# Nanobody substitutions against a Stress responsive A/B Barrel Domain

The target is a Stress responsive A/B Barrel Domain from Actinomycetes. All structures here are computed models, and every reported effect on binding is a calculated estimate, not a laboratory measurement.

Target sequence: MITHVVLFRFRPDARRHLESARAALASLDGQVPELRSISVGVNVLASDRAYDLGLVAQFDDLDALAAYRAHPAHRAVAATVDDHCTSTISVDYES

Starting nanobody: QVQLQESGGGLVQAGGSLRLSCAASGNIPSNGLMGWYRQAPGKERELVAGIFNDGLTIYADSVKGRFTISRDNAKNTVYLQMNSLKPEDTAVYYCAVLNFLPKRVNRYYAYWGQGTQVTVSS

Structure prediction before any mutation:
Amino acid sequence: MITHVVLFRFRPDARRHLESARAALASLDGQVPELRSISVGVNVLASDRAYDLGLVAQFDDLDALAAYRAHPAHRAVAATVDDHCTSTISVDYES
Amino acid sequence: QVQLQESGGGLVQAGGSLRLSCAASGNIPSNGLMGWYRQAPGKERELVAGIFNDGLTIYADSVKGRFTISRDNAKNTVYLQMNSLKPEDTAVYYCAVLNFLPKRVNRYYAYWGQGTQVTVSS
């Protein structure tokens, strides 16, 4: 199983969209067959290293993760979210 | 509960335009996604465009630049302006409202319209 973790830092002027972006990412659950699970949350603790939005998702393997990334629903949501971010970082690990 | 009333589908020649409307009534969520999905014969239902109350919009790659979603919050109505239509846009278009629970990041309710046929002839 692969666990996919992504953190998003938004432009200050785009932070009004944080809850909508969370909801858009959460909506991928049930739209992408390869997506086993997804949890998306808005940061609640301010710090110098904090990001604004976090996503944790699980896949059977790297092929499933690749299919998710290529899925039209994911591409649409990711394009919108990324357009509002200054930084996006990720880690993918076996779990 | 949410009721959705769609209008504006039909037959149009390639390169033409259509405007879909969807009026929502009932208990409309304050942080919901309203928008349009479509389903062509033999294909899965796919997102076309969506808009949140705060104005954030989402578009499928295949329609970006050609379709525009807008929302009239006073009427709880969303519109999909479809320009430069192509035969591959032919599908049943469904209005949808997705209601997201604030505390449960993975959970939402979906309400669907009955669908309106859009047919683009070449």

## Round 1: N31->L + L33->I

Both positions lie in CDR1, counting residues sequentially along the nanobody. In the starting design, the first incumbent, N31 only grazes the target's E19, and L33 has no steady target contact. The pair is predicted to destabilize the complex, so the incumbent stays. L31 still only grazes E19, and I33 touches nothing steadily. In CDR3, N106 swaps its hydrogen bond to the target's I38 backbone for one to R22. Leucine's inability to hydrogen-bond beside acidic E19 may contribute.

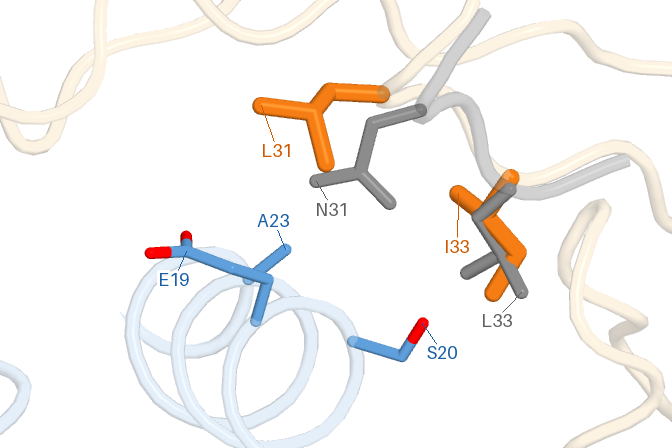
N31->L and L33->I near target residues E19, S20 and A23, with old side chains in gray, new ones in orange and the target in blue. These views use one predicted model apiece and draw its polar contacts as dashes; a bond that most other predictions lack is treated as absent in the text.

## Round 2: L33->I + T57->A

L33 returns as a site, joined by T57 in CDR2, whose backbone hydrogen-bonds to the target's T80. Together the substitutions are predicted to destabilize the complex, and the incumbent is retained. A57 keeps the backbone bond and I33 gains no steady contact, so the listed contacts don't explain the loss.

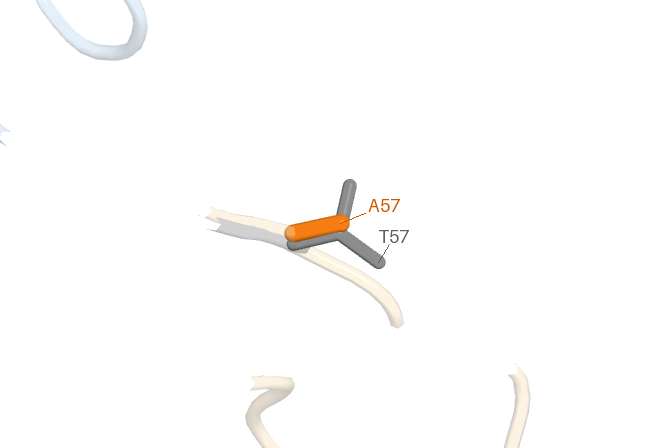
T57->A in CDR2, with no target residue close enough to be drawn.

## Round 3: N31->Y + Y108->I

N31 grazes E19, while Y108 in CDR3 packs against the target's S27 and hydrogen-bonds to the backbone of D29. This combination, too, is predicted to destabilize the complex and is not carried forward. Y31 now packs against E19, but I108 keeps only the S27 contact, and L56 loses its packing on the target's H84. A likely factor is that isoleucine cannot replace tyrosine's hydrogen bond.

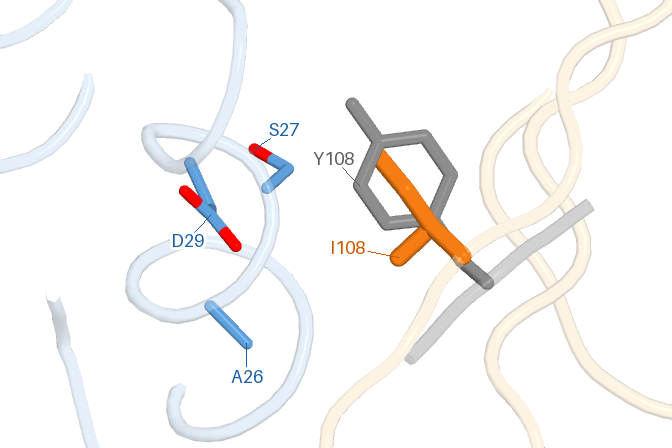
Y108->I near target residues A26, S27 and D29.

## Round 4: D54->N + Y59->N

Both sites are in CDR2. D54 hydrogen-bonds to the target's H17 and S20 and packs on H17; Y59 grazes A76 and T80. The model predicts that the two asparagines strongly destabilize the complex, leaving the incumbent unchanged. Neither new residue has a reliably placed set of contacts. Losing aspartate's negative charge beside H17 may matter, though the pair does not separate the two effects.

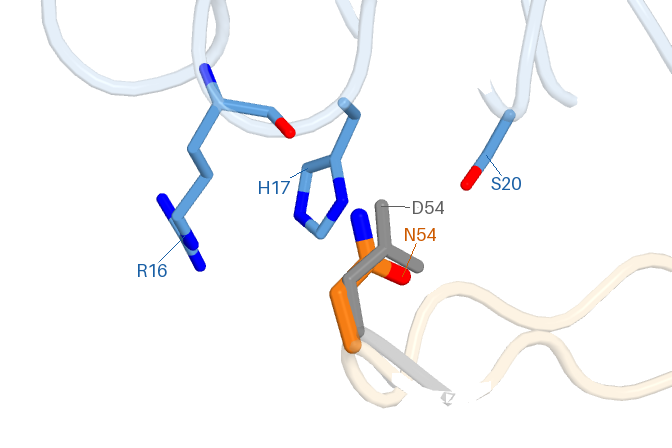
D54->N laid onto the earlier design's pose, near target residues R16, H17 and S20.

## Round 5: N31->L + K103->A

N31 again starts with a slight contact to E19, and K103 in CDR3 has no steady one. As a pair, these substitutions are predicted to neither stabilize nor destabilize the complex appreciably, so the incumbent remains. L31 packs on the target's E19 and A23, while A103 packs on R22. Removing lysine's positive charge near R22 may offset a cost from leucine.

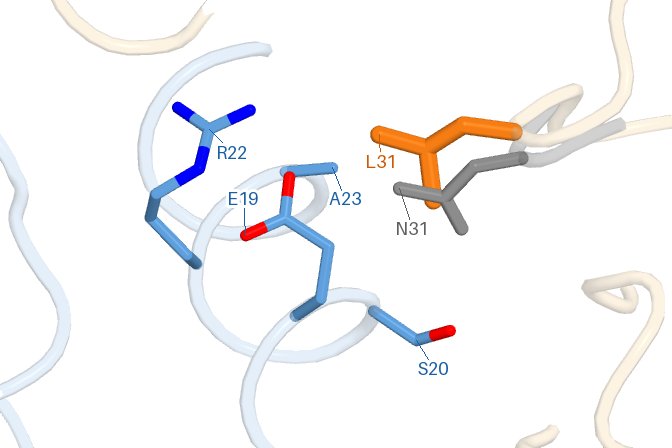
N31->L near target residues E19, S20, R22 and A23.

## Round 6: T57->A + K103->A

T57 contributes its backbone hydrogen bond to T80; K103 makes no steady contact. This time the pair is predicted to stabilize the complex, and it becomes the new incumbent. A57 preserves the backbone bond and A103 packs on the target's R22. The framework residue Y37 also gains a hydrogen bond to, and packing on, Q31. Relief of like-charge repulsion near R22 is a plausible contributor, but credit belongs to the pair.

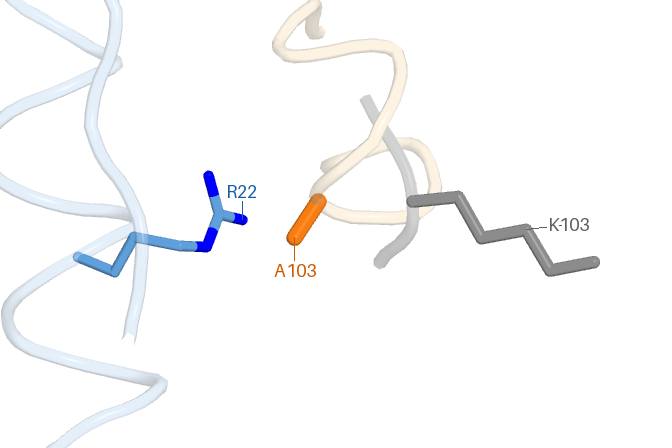
K103->A near target residue R22.

## Round 7: A103->R + N106->R

Both sites are in CDR3: A103 packs on R22, and N106 hydrogen-bonds to the backbone of the target's I38. Two arginines here are predicted to destabilize the complex, and the incumbent holds. Neither keeps a steady target contact. N31 loses a hydrogen bond to E19 and Y37 loses Q31, although D61 now packs on the target's R75. Arginine at 103 probably restores an unfavorable positive charge near R22.

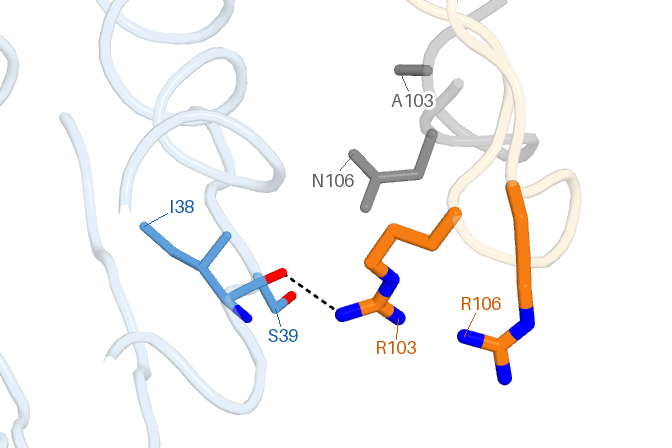
A103->R and N106->R near target residues I38 and S39, with the old binder laid onto the new pose.

## Round 8: D54->E + F100->Y

D54 bonds to H17 and S20, while F100 in CDR3 packs on the target's A23 and S27. Their replacements are predicted to destabilize the complex severely, so they are dropped. No dependable contacts can be assigned to E54 or Y100. Glutamate keeps the negative charge but is longer, which suggests that length may matter at 54 as well, although F100->Y could share the blame.

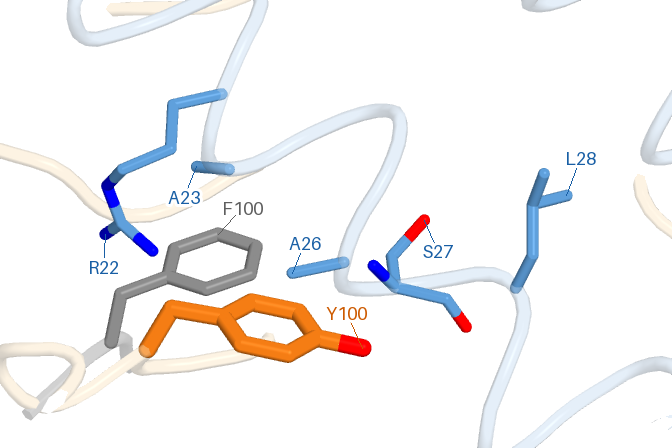
F100->Y near target residues R22, A23, A26, S27 and L28.

## Round 9: D54->L + Y108->K

Besides D54's contacts with H17 and S20, this round alters Y108, which in the incumbent packs on S27 and hydrogen-bonds to the backbones of S27 and D29. The double substitution is predicted to destabilize the complex and goes no further. L54 merely brushes the target's R16 and H17, and K108 brushes D29 and G30. Y37 loses Q31, and N106 loses the I38 backbone. Leucine's lack of hydrogen-bonding groups plausibly hurts at 54.

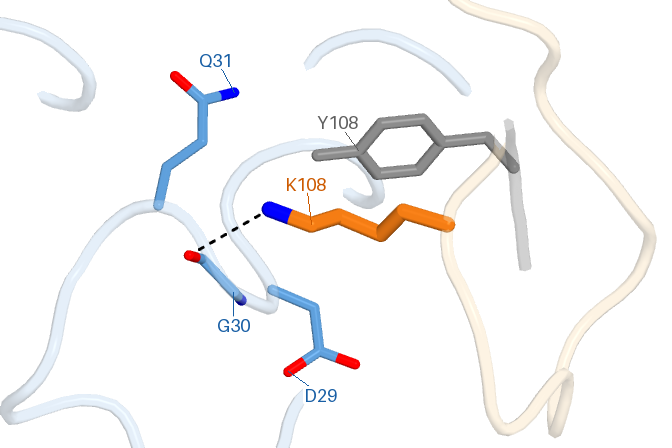
Y108->K near target residues D29, G30 and Q31, with the old binder laid onto the new pose.

## Round 10: D54->V + Y59->Q + Y108->L

Three contacting residues change: D54 at H17 and S20, Y59 grazing A76 and T80, and Y108 at S27 and D29. A large destabilization of the complex is predicted, and the incumbent survives. The model gives no trustworthy placement for the new side chains. Valine and leucine cannot supply the lost hydrogen bonds, a likely part of the problem.

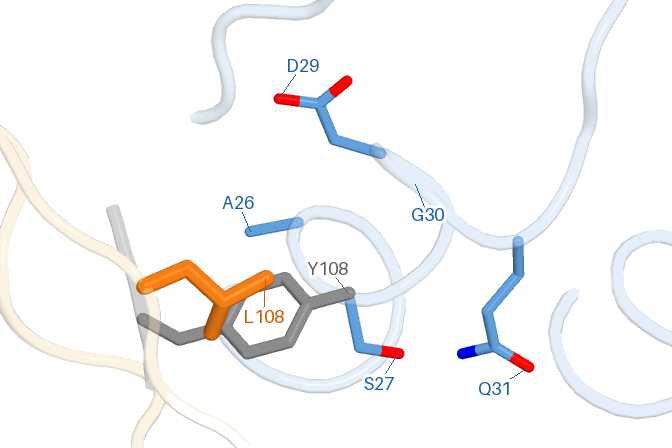
Y108->L laid onto the earlier design's pose, near target residues A26, S27, D29, G30 and Q31.

## Round 11: F52->M + L56->N

In CDR2, F52 packs on the target's S20, A23 and A24, and L56 packs on H17, S20, T80 and H84. Replacing both is predicted to destabilize the complex by a wide margin; the incumbent is kept. Contacts for M52 and N56 cannot be modelled with confidence. Asparagine is more polar than leucine and may pack less well, but the round cannot divide the loss between the two sites.

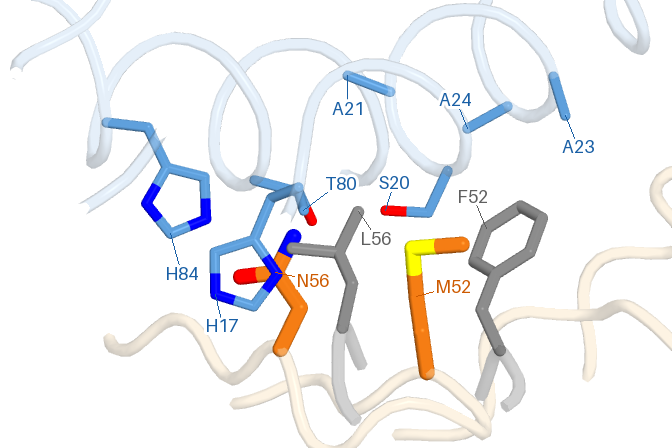
F52->M and L56->N near target residues H17, S20, A21, A23, A24, T80 and H84.

## Round 12: G32->N + L101->N + Y108->P

G32 in CDR1 has no steady target contact, L101 in CDR3 grazes R22, and Y108 engages S27 and D29. The trio is predicted to destabilize the complex strongly and is set aside. None of the new residues touches the target steadily, and Y37 and A103 lose their contacts with Q31 and R22. Proline lacks both tyrosine's aromatic ring and its hydrogen-bonding group, which may explain part of the loss.

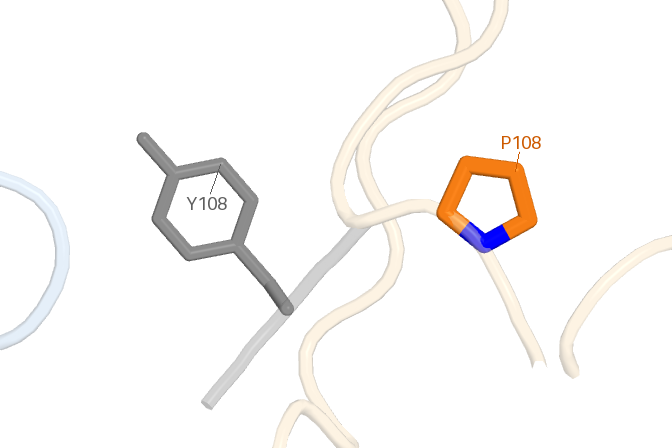
Y108->P with the old binder laid onto the new pose and no target residue close enough to be drawn.

## Round 13: N31->L + L33->I

The CDR1 pair from round 1 is repeated on the current incumbent, where N31 both hydrogen-bonds to and packs on E19; L33 still lacks a steady contact. Here the pair is predicted to destabilize the complex greatly, so the incumbent stands. L31 packs on E19 without the hydrogen bond, I33 adds nothing steady, and Y108 loses its bond to the D29 backbone. Leucine's nonpolar side chain is a reasonable suspect.

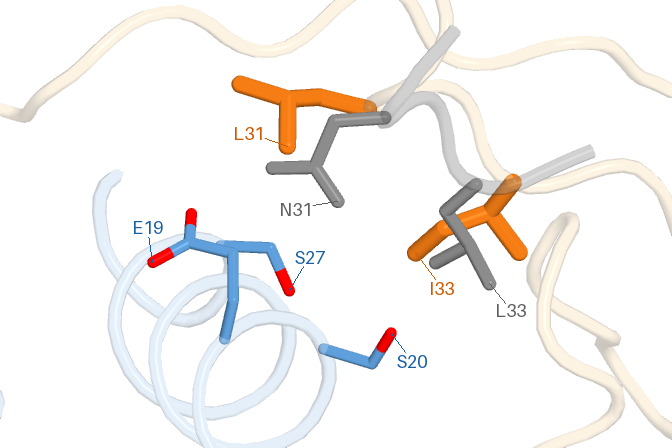
N31->L and L33->I near target residues E19, S20 and S27.

## Round 14: A57->H + Y108->R

A57 holds T80 through its backbone, and Y108 holds S27 and D29. The model expects this pair to destabilize the complex, and neither substitution is retained. H57 keeps the backbone bond, but R108 only skims the target's S27, D29 and Q31. L56 gains packing on A21, while N31 loses its hydrogen bond to E19 and Y37 its packing on Q31. Arginine lacks tyrosine's aromatic ring, and its charge near acidic D29 apparently does not compensate.

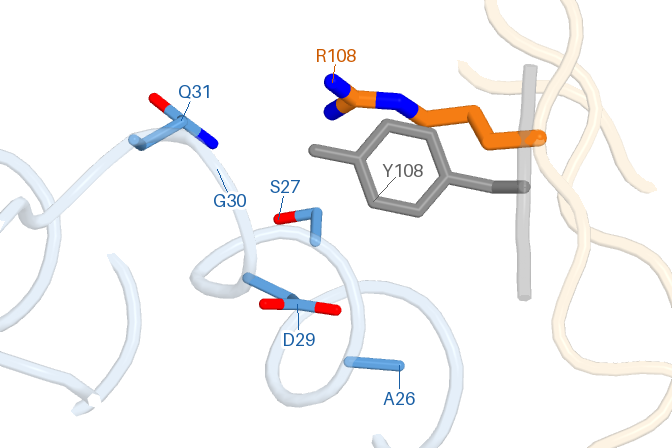
Y108->R near target residues A26, S27, D29, G30 and Q31.

## Round 15: P29->L + P102->R + R104->N

P29 is in CDR1, and P102 and R104 are in CDR3; none has a steady target contact. Together, the three substitutions are predicted to stabilize the complex and become the new incumbent. L29 still makes no steady contact, and R102 grazes E19 and R22. N104 packs on the target's R22, G41 and V42 and hydrogen-bonds to the V42 backbone. V105 gains a backbone hydrogen bond to R22, and F100 and N106 pack on A26, although A103 loses R22 and N106 loses the I38 backbone. Asparagine's smaller, uncharged side chain may suit the space by R22, but the gain belongs to the trio.

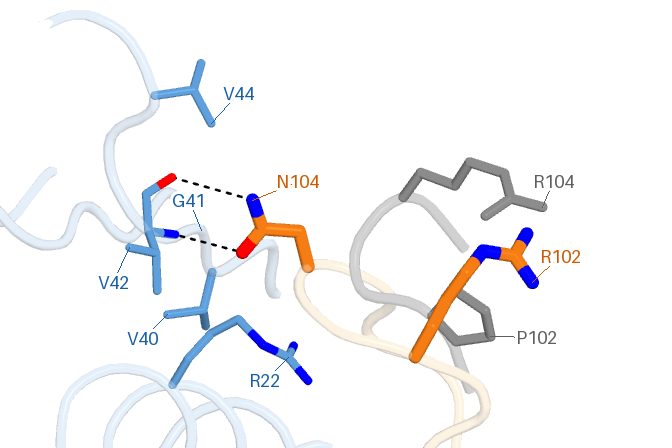
P102->R and R104->N near target residues R22, V40, G41, V42 and V44, with the old binder laid onto the new pose.

## Round 16: N31->L + N106->R + R107->I

N31 bonds to and packs on E19. N106 now packs on the target's A26 and S39 and hydrogen-bonds to the V40 backbone, while R107 has no steady contact. The combination is predicted to destabilize the complex heavily, so the incumbent is unchanged. R106 forms a salt bridge with D29, but L31 and I107 make no steady contacts. Packing is also lost from Y37 to Q31, F100 to A26 and N104 to R22. Arginine's bulk may disrupt the fit that asparagine allows.

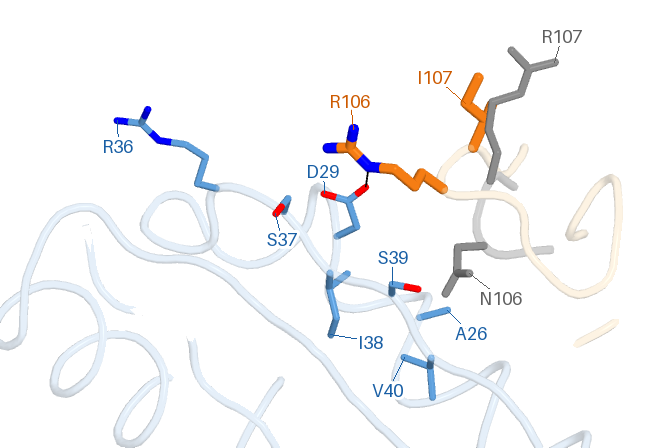
N106->R and R107->I near target residues A26, D29, R36, S37, I38, S39 and V40.

## Round 17: N31->L + L33->I

The CDR1 pair is now placed on the newer incumbent, in which N31 engages E19 and L33 grazes S27. Once more it is predicted to destabilize the complex, and it is not adopted. L31 retains packing on E19 but not the hydrogen bond; I33 lightly touches the target's A23, A24 and S27. N104 loses packing on R22 and G41. The missing polar contact at E19 offers a partial explanation.

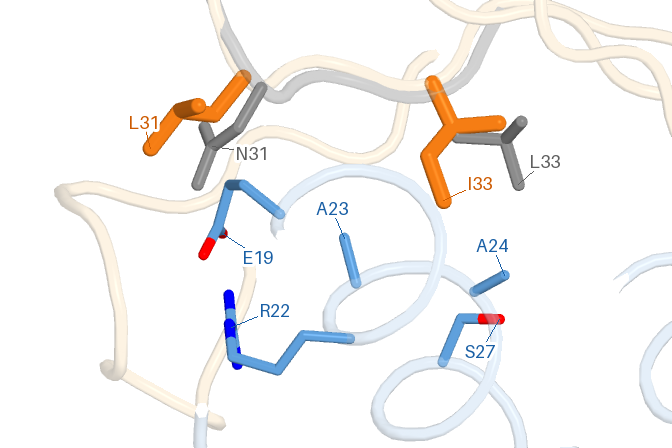
N31->L and L33->I near target residues E19, R22, A23, A24 and S27.

## Round 18: L101->N + N106->R + A110->T

All three sites are in CDR3. Only N106 has steady contacts, with A26, S39 and the V40 backbone. The set is predicted to destabilize the complex, leaving the incumbent in place. R106 just grazes the target's I38 and S39, and the other two new residues touch nothing steadily. N31 loses E19 and Y37 loses packing on Q31, while D61 gains packing on R75. Arginine's larger size again may fit poorly at 106.

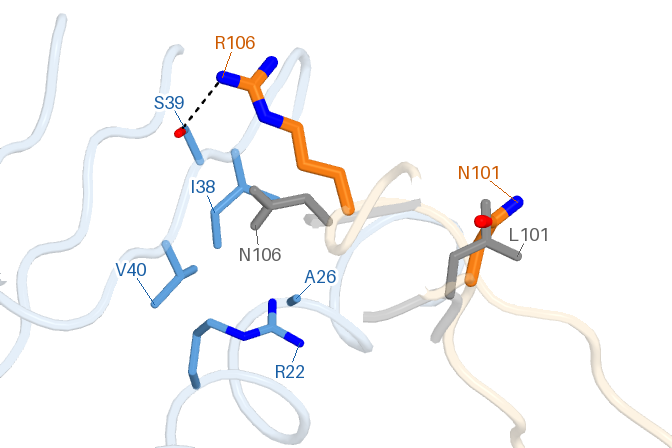
L101->N and N106->R near target residues R22, A26, I38, S39 and V40.

## Round 19: N31->L + R107->I

N31 holds E19 through a hydrogen bond and packing; R107 has no steady contact. This pair is predicted to destabilize the complex, so the incumbent remains. L31 packs on E19, and I107 stays out of steady contact. N106 gains a bond to the I38 backbone, but F100 loses A26 and N104 loses R22 and G41. Leucine's missing hydrogen bond may contribute. Round 16 is this same pair plus N106->R and has the larger predicted loss, which isolates a further cost for arginine at 106 in that setting.

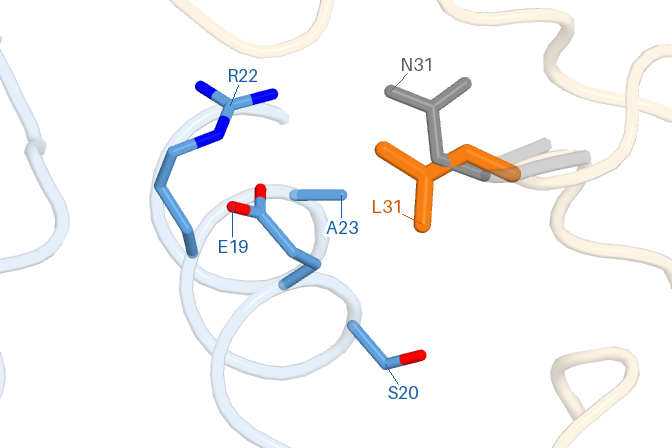
N31->L near target residues E19, S20, R22 and A23.

## The best design

The overall best is the round 15 design, which combines T57->A, K103->A, P29->L, P102->R and R104->N. Relative to the starting nanobody, these changes are together predicted to stabilize the complex strongly.

Final nanobody: QVQLQESGGGLVQAGGSLRLSCAASGNILSNGLMGWYRQAPGKERELVAGIFNDGLAIYADSVKGRFTISRDNAKNTVYLQMNSLKPEDTAVYYCAVLNFLRANVNRYYAYWGQGTQVTVSS

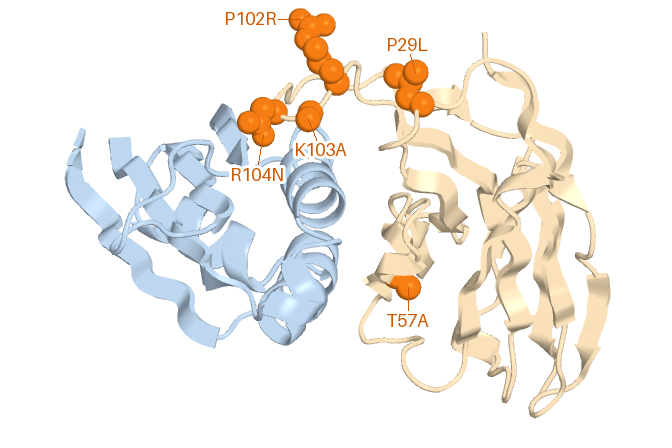
The whole final complex, with the target in pale blue, the binder in pale orange and side chains that differ from the start as orange spheres.

## What this target wants from a binder

The predictions favor a CDR2 that combines nonpolar packing with one short acidic side chain. F52 covers the target's S20, A23 and A24; L56 covers H17, S20, T80 and H84; and I58 covers A76, V77 and T80. D54 serves H17 and S20, and its replacements by asparagine, glutamate, leucine and valine all fall in losing combinations. Position 57 works through its backbone, so a small alanine is acceptable. D61 adds a salt bridge to R75, although neither it nor I58 is tested by substitution.

In CDR3, F100 packs on A23, A26 and S27. The aromatic, hydrogen-bonding Y108 serves S27 and D29; isoleucine, lysine, leucine, proline and arginine there all appear in losing combinations. Small or uncharged residues look suitable at 103 and 104, near R22. That is not a ban on positive charge throughout the loop, since R102 belongs to the best design. N106 suits the strand around S39 and V40, and arginine there is best avoided.

In CDR1, a polar N31 that can hydrogen-bond to E19 is favored. Leucine at 31 never appears in a winning set, though one pairing is neutral. L33->I also appears only in losing sets, always with a partner, so its own effect remains uncertain.